Designing a minibinder against a Kiloniella DUF2059 protein

Where a protein surface mixes oily side chains with charged ones, a binder has to shield the former from water without stranding the latter, all while fitting the shape beneath. That is the problem posed by this largely helical site on a DUF2059 domain-containing protein from Kiloniella. Every structure and effect described here is computed, with outcomes drawn from comparing predicted interfaces, and nothing is measured.

Target sequence: MFSLIVLPVQAETSSTEKTAIINELLEITQAENTAKLMGKAVVQNIYAGLKQANPNIPPRTLKIIEEVTIEMVEEDINSPSFREDIQRIYSKHFTTDELKEIVIFYKTPVGQKAISKMPLIIQESTANSQNKLQKIMPKIMLRLAKRFKEEGIEL

Starting binder sequence: MSRRERRRAAIAAAGMRAIRAFTRRWRRRLSRRFHRELPGLFSPDQIDRLVEETTRRLFQSLTDQFRAFLATLPL

The two are predicted to dock like this:
Amino acid sequence: MFSLIVLPVQAETSSTEKTAIINELLEITQAENTAKLMGKAVVQNIYAGLKQANPNIPPRTLKIIEEVTIEMVEEDINSPSFREDIQRIYSKHFTTDELKEIVIFYKTPVGQKAISKMPLIIQESTANSQNKLQKIMPKIMLRLAKRFKEEGIEL
Amino acid sequence: MSRRERRRAAIAAAGMRAIRAFTRRWRRRLSRRFHRELPGLFSPDQIDRLVEETTRRLFQSLTDQFRAFLATLPL
Repeated sequence: MFSLIVLPVQAETSSTEKTAIINELLEITQAENTAKLMGKAVVQNIYAGLKQANPNIPPRTLKIIEEVTIEMVEEDINSPSFREDIQRIYSKHFTTDELKEIVIFYKTPVGQKAISKMPLIIQESTANSQNKLQKIMPKIMLRLAKRFKEEGIEL
Repeated sequence: MSRRERRRAAIAAAGMRAIRAFTRRWRRRLSRRFHRELPGLFSPDQIDRLVEETTRRLFQSLTDQFRAFLATLPL
């Protein structure tokens, strides 16, 4: 009795579990929405730069550039290859257990704050984005070390 | 170099390869769209320069976003 129930479920769960954990990671980090917001920021920077360099550029031309660029960004993010590429990269470099640990981190208050602040950090300054994450990173690592010690996990 | 540092370097290299490949595909698609949508407003050489500037800004922004993401990884 136990072998029939356990064997098929464990095989399906193990294969499906890794894919599901990666999908959960994409959802909790808001990967698609973040990519769309960051793509819009890129388009806005292009628009501003073109207008500054070409003050007499016709508004219709700027509108076409903006619309085309936004459409292309959204087509790429909405394509099946976007998720397939992310699934392949995460699956190649992480085990299921490691992916679970990464999801647990992003569910913490600091992890959620890191996700919510990422678009603002990028919007403010490209040169400063690494510095702001470096200020948050020691707190993140300290909380992980404390959590691992509480769980009896050797670092 | 530790195993952890080698792993982070490998993820970084894979991500940059993906960004470069995406940027090349994107540049080709953008060039086709701009040459279809902008004739009469700009010369072909001006359209090529718009494509190049737009693509360069995209590549830099994607690179910055990826590096910020790597900094948030717990490993």

The 75-residue binder presents two helices joined by a loop. Each mutant alters the running best, which is initially the starting design, and all changes are in the binder.

Problem: Does Phe22Tyr + Trp26Lys + Phe34Val make this binder stickier to the target in the model?

Solution: No, it is predicted to be less sticky. In the first helix, Phe22 lies against the target's Asp76, Trp26 against Thr69 and Met72, and Phe34 against Ile65 and Val68. The mutant cannot be placed reliably. Losing two aromatic rings probably uncovers nonpolar surface, but no single change can be blamed.

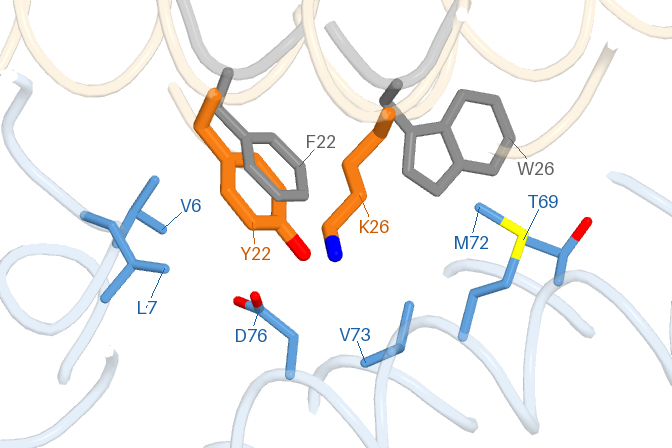
Trp26Lys and Phe22Tyr near the target's Thr69, Met72 and Asp76, with old side chains gray, new ones orange and target residues blue. The close-ups each come from a single predicted structure, whose polar contacts are dashed; a bond that most other predictions lack is treated as absent in the text.

Problem: Following Ile11Gln, how does the binder compare with the running best in predicted binding?

Solution: It is expected to bind worse. Ile11, in the first helix, rests on the target's His93 and Phe94, whereas the mutant has no dependable docking arrangement. A polar amide is probably a poor cover for these rings.

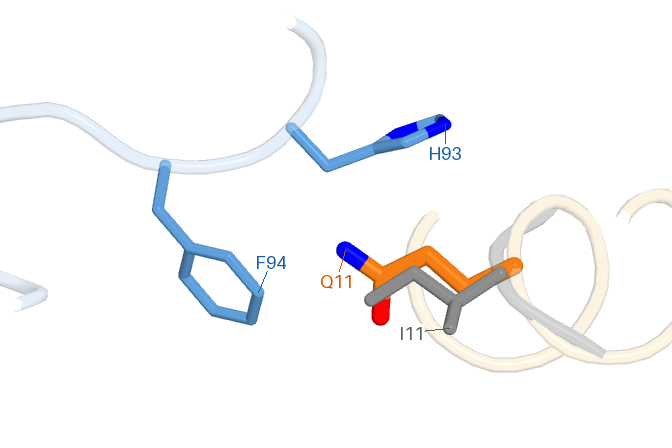
Ile11Gln by the target's His93 and Phe94, with the mutant overlaid on the earlier pose.

Problem: Put plainly, does Leu50Lys help or harm predicted binding?

Solution: It harms it. The binder's Leu50, in the second helix, only grazes the target's own Leu50 and Ile65, yet with lysine the modelled placement becomes uncertain. A charge may be unwelcome among these oily neighbours, or the leucine may support the binder's fold.

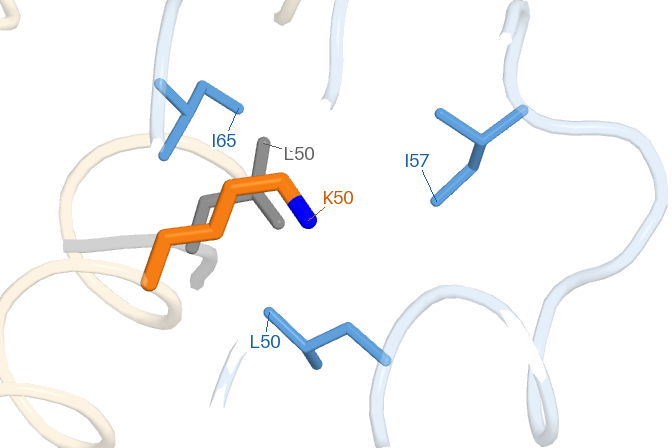
Leu50Lys near the target's Leu50, Ile57 and Ile65.

Problem: How would you characterise the impact of Leu41Trp on the modelled bound state?

Solution: Its predicted stability is essentially unaltered. Leu41, in the connecting loop, touches the target's Thr61. Tryptophan adds a hydrogen bond to that residue and reaches Ile57 and Pro58, but the binder moves and its Phe42 leaves Thr61, so gains and losses may cancel.

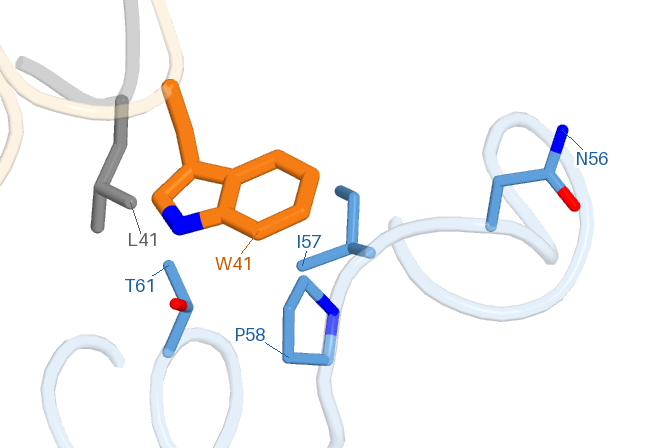
Leu41Trp by the target's Ile57, Pro58 and Thr61, with the old binder overlaid on the new pose.

Problem: What is the net effect on predicted binding of Leu30Tyr + Glu37Met + Gln60Asn?

Solution: There is no appreciable net effect. In the first helix, Tyr30 keeps leucine's contact with the target's Met72 and adds Thr69, while Met37 meets Val68 as glutamate does. Position 60 makes no lasting contact either way. The binder resettles, with its Phe34 leaving Val68 and its Phe42 leaving Thr61, which may offset the gain.

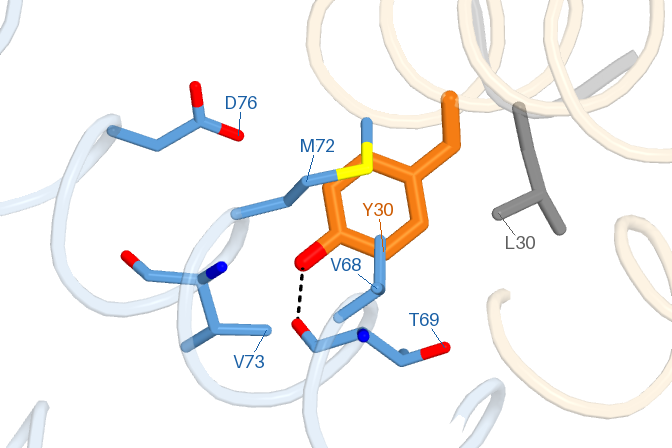
Leu30Tyr near the target's Val68, Thr69 and Met72.

Problem: In predicted binding, is Glu53Ala + Leu58Gln + Ala68Glu an improvement or a regression?

Solution: It is a regression. Along the second helix, Glu53 meets the target's Leu50, Leu58 meets Val42 and Ala68 brushes Leu133. No trustworthy arrangement emerges for the mutant. Setting polar groups against valine and leucine could be costly, though the three changes cannot be separated.

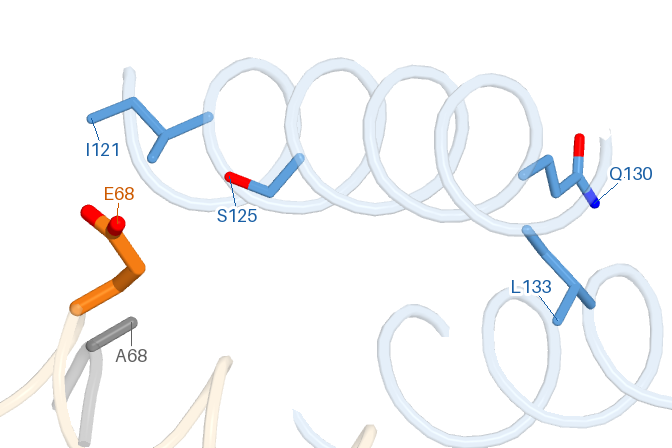
Ala68Glu near the target's Ser125, Gln130 and Leu133.

Problem: Does Leu58Ala make the modelled binder stickier?

Solution: Yes, it is predicted to be far stickier, and this mutant becomes the running best. Leucine presses against the target's Val42, whereas alanine just skims Val42 and Ile46. The binder repositions: its Ser61 hydrogen-bonds to Asn45, its Leu62 reaches Val42, and its Arg29 hydrogen-bonds to the backbone of Met72. Removing bulk seems to let the helix seat better, so a side chain in contact can still be an obstacle.

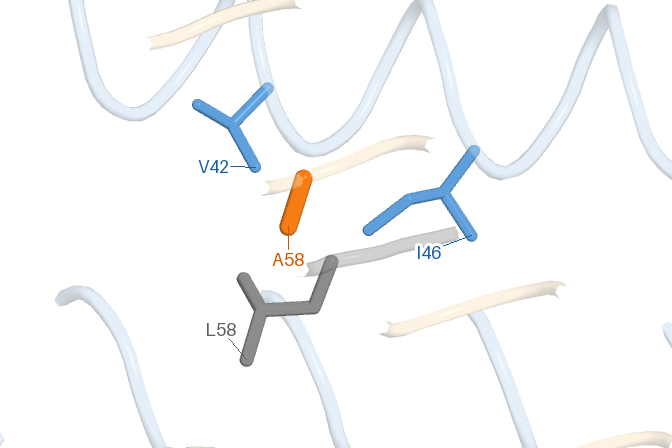
Leu58Ala beside the target's Val42 and Ile46.

Problem: Following Arg49Ala, how does predicted binding compare with the running best?

Solution: The mutant is expected to bind better and is carried forward. Neither side chain at this second-helix position holds on to the target, so local contacts do not explain the gain. In the adjusted complex, the binder's Phe22 and Arg25 reach Met72 and its Arg7 hydrogen-bonds to the His93 backbone, although its Arg29 loses bonds to Met72 and Asp76.

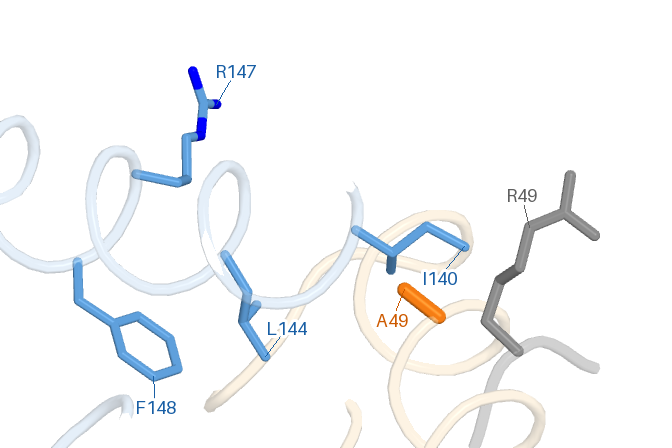
Arg49Ala with the target's Ile140, Leu144, Arg147 and Phe148.

Problem: Does Ala58Ile help or harm predicted binding?

Solution: It harms it greatly. Isoleucine restores firm contact with the target's Val42, but the binder is displaced, its Phe22 and Arg25 leaving Met72 and its Trp26 leaving Ile46. As with leucine, a large side chain here appears to obstruct the better fit.

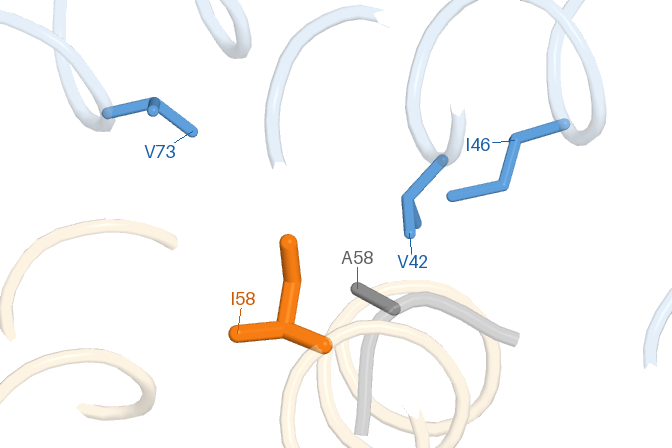
Ala58Ile near the target's Val42, Ile46 and Val73.

Problem: What does Arg56Tyr + Ala58Met + Leu75Val do to the modelled bound state?

Solution: It destabilises it. Tyr56 lies against the target's Leu133 and Ile140, where arginine only brushes Ile140, and Val75 finds Phe94, where leucine has no regular partner. Met58 skims Val42 and Ile46 as alanine does. Yet the binder moves, and its Phe22 and Arg25 again leave Met72. Bulk at position 58 is a plausible cause, though it is not isolated here.

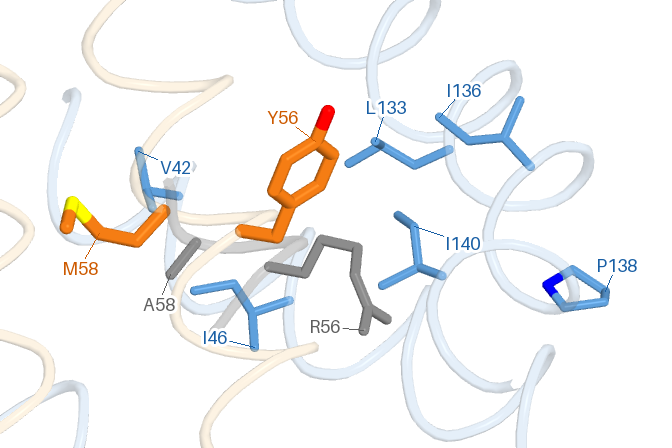
Arg56Tyr and Ala58Met near the target's Val42, Ile46, Leu133 and Ile140.

Problem: What is the net effect on computed binding when the running best receives Phe34Tyr?

Solution: The model shows a large net loss. Phe34 sits against the target's Thr61, Ile64 and Ile65. Tyrosine abandons all of them to hydrogen-bond with Thr69, and the binder realigns. The added hydroxyl probably needs a polar partner, and finding one costs the ring its mostly nonpolar seat.

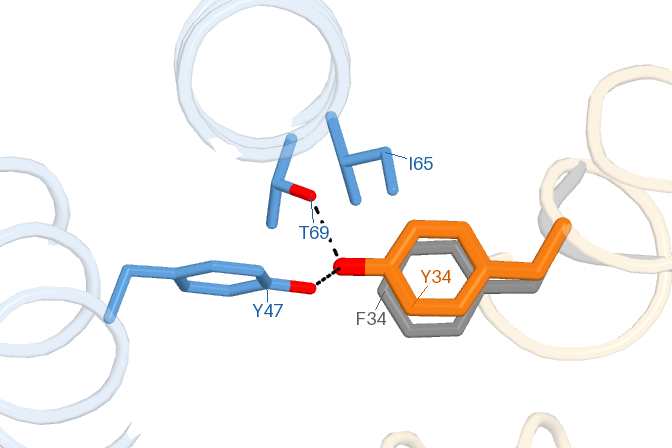
Phe34Tyr near the target's Ile65 and Thr69, with the old binder overlaid on the new pose.

Problem: Is Asp64Met + Phe69Trp + Leu75Phe a predicted improvement or regression in binding?

Solution: It is an improvement, and it becomes the running best. Met64 gives up aspartate's hydrogen bond to the target's Ser129 for light contact with Ser125 and Gln130. Trp69 meets Met118, as phenylalanine does. At the binder's tip, Phe75 nestles against Tyr90, Phe94 and Ile102, where leucine has no stable hold. That aromatic fit is an appealing explanation, but the credit belongs to the three changes together.

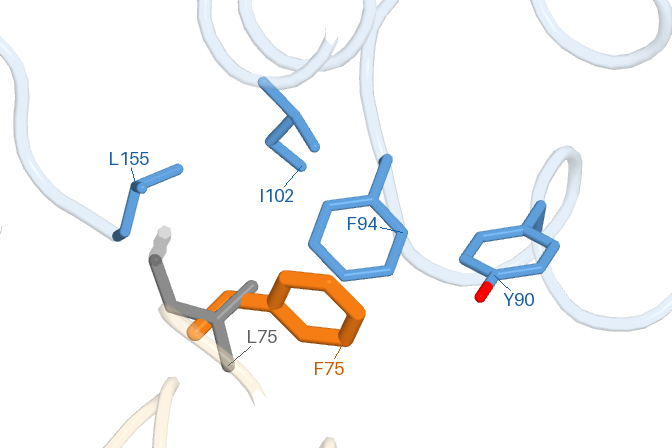
Leu75Phe among the target's Tyr90, Phe94 and Ile102.

Problem: Does Arg7Ala make the binder stickier in the prediction?

Solution: No, it is computed to be about equally sticky, so Arg7 stays. Alanine retains contact with the target's His93 and Phe94 but loses the salt bridge to Glu98 and the hydrogen bond to the His93 backbone. Such polar links may add little where water competes for them.

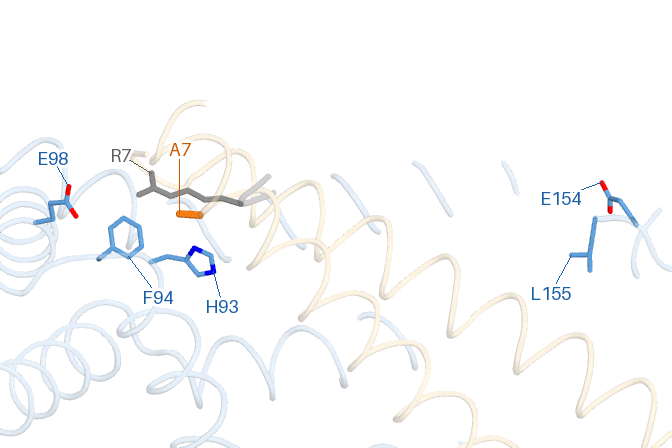
Arg7Ala beside the target's His93, Phe94 and Glu98.

Problem: Following Gln65Tyr, how does the binder compare with the running best?

Solution: It is predicted to bind worse. Gln65, in the second helix, hydrogen-bonds to the backbone of the target's Met38 and rests against Met38, Ile122 and Thr126. Tyrosine keeps only the nonbonded contact with Met38. The slim, flexible amide seems to fit where a rigid ring cannot.

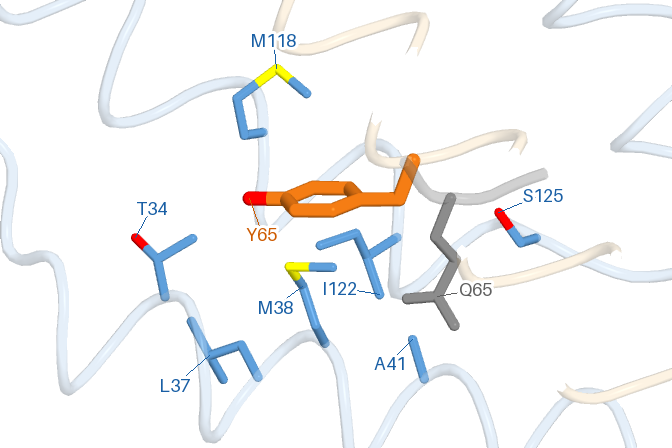
Gln65Tyr near the target's Met38 and Ile122.

Problem: Plainly, does Ala71Val help or harm the binder's predicted binding?

Solution: Neither, really. Late in the second helix, this position makes no consistent contact with the target as alanine or valine, so the extra methyl groups probably have little to cover.

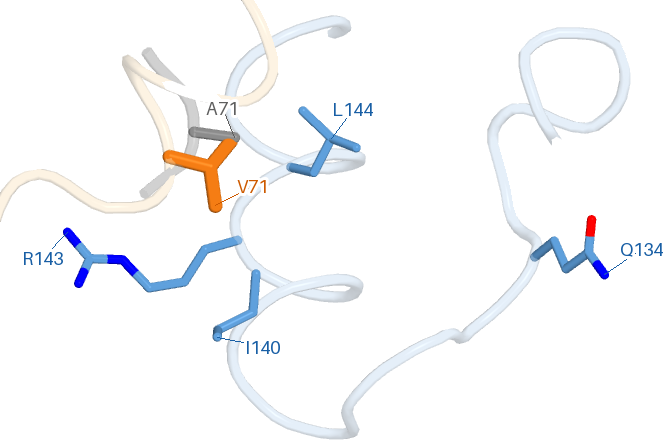
Ala71Val with the target's Gln134, Ile140, Arg143 and Leu144.

Problem: How would you characterise the impact of Phe42Met on the bound state?

Solution: It is predicted to be destabilised. The loop's Phe42 rests on the target's Pro58, while methionine meets Thr61 instead. As the binder slides, its Arg7 and Ala10 lose contact with His93 and its Phe22 with Met72. A flat ring against proline may help hold the whole binder in register.

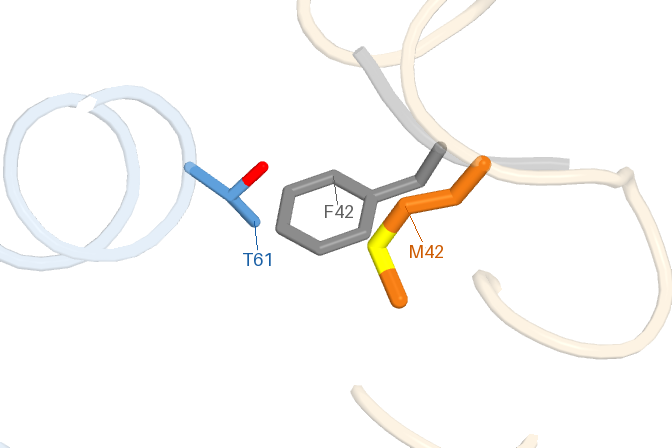
Phe42Met by the target's Thr61, with the old binder overlaid on the new pose.

Problem: What is the net effect of Trp26Phe on modelled binding?

Solution: There is essentially none, and tryptophan stays. Trp26 contacts the target's Ile46 and Met72 and hydrogen-bonds to Thr69. Phenylalanine cannot make that bond but covers Val68, Thr69 and Met72, suggesting that ring surface matters more here than the bond.

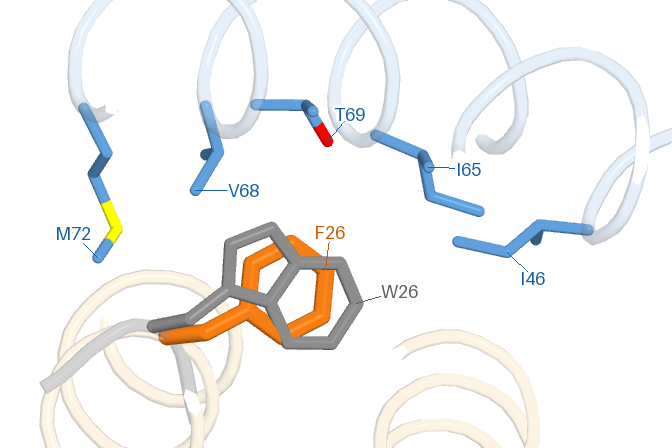
Trp26Phe near the target's Ile46, Val68, Thr69 and Met72.

Problem: In predicted binding, is Leu41Asp + Leu62Ala + Gln65Asp an improvement or a regression?

Solution: It is a regression. Asp41 loses leucine's contact with the target's Pro58, and Ala62 only brushes Met1 and Val42, where leucine sits firmly on Val42. Asp65 still touches Met38 but loses the backbone hydrogen bond, Ile122 and Thr126. The binder also shifts, and any of these losses could contribute.

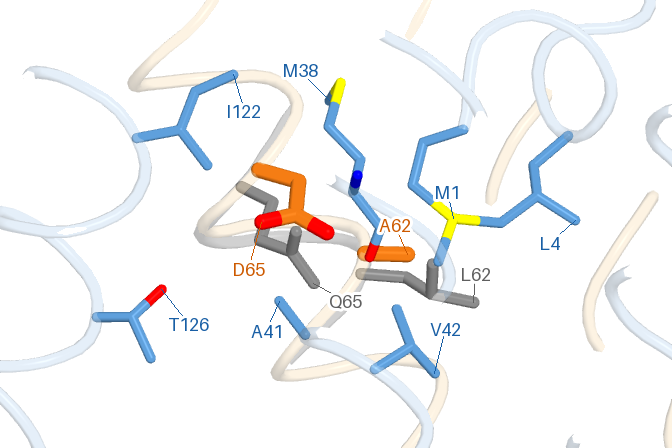
Gln65Asp and Leu62Ala near the target's Met38, Val42, Ile122 and Thr126.

The best design overall carries Arg49Ala + Leu58Ala + Asp64Met + Phe69Trp + Leu75Phe. It is predicted to bind far better than the start, with a confidently modelled interface.

Final binder sequence: MSRRERRRAAIAAAGMRAIRAFTRRWRRRLSRRFHRELPGLFSPDQIDALVEETTRRAFQSLTMQFRAWLATLPF

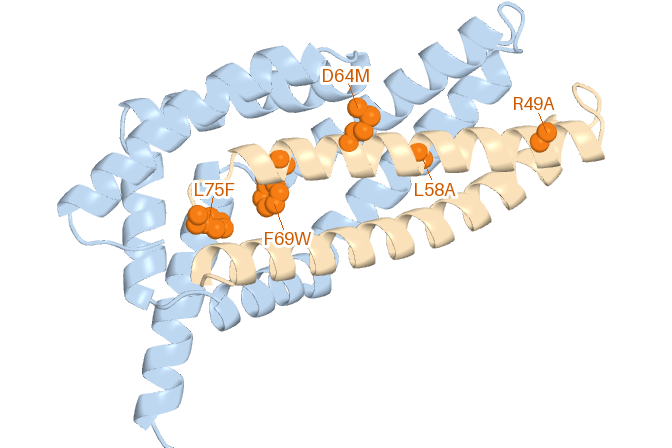
The final complex, with the target pale blue, the binder pale orange and side chains that differ from the start as orange spheres.

Against this target, the predictions favor nonpolar cover along the helix running from Thr61 to Met72, with phenylalanine at binder position 34 and tryptophan or phenylalanine at 26. They favor phenylalanine at 42 against the target's Pro58, and glutamine at 65 for its reach to the Met38 backbone. Binder position 58 does best as a small alanine facing the target's Val42 and Ile46, and alanine is also preferred to arginine at 49. Phe75, set against the target's Tyr90, Phe94 and Ile102, is favored as part of a set with Met64 and Trp69.

The predictions argue against bulk at binder position 58, a hydroxyl on the ring at 34, tyrosine at 65, and polar replacements for the binder's Ile11 and Leu50. They are tolerant of alanine at 7, tryptophan at 41 and valine at 71. Overall, they favor side chains that let both helices settle together over extra contacts that push the binder out of place.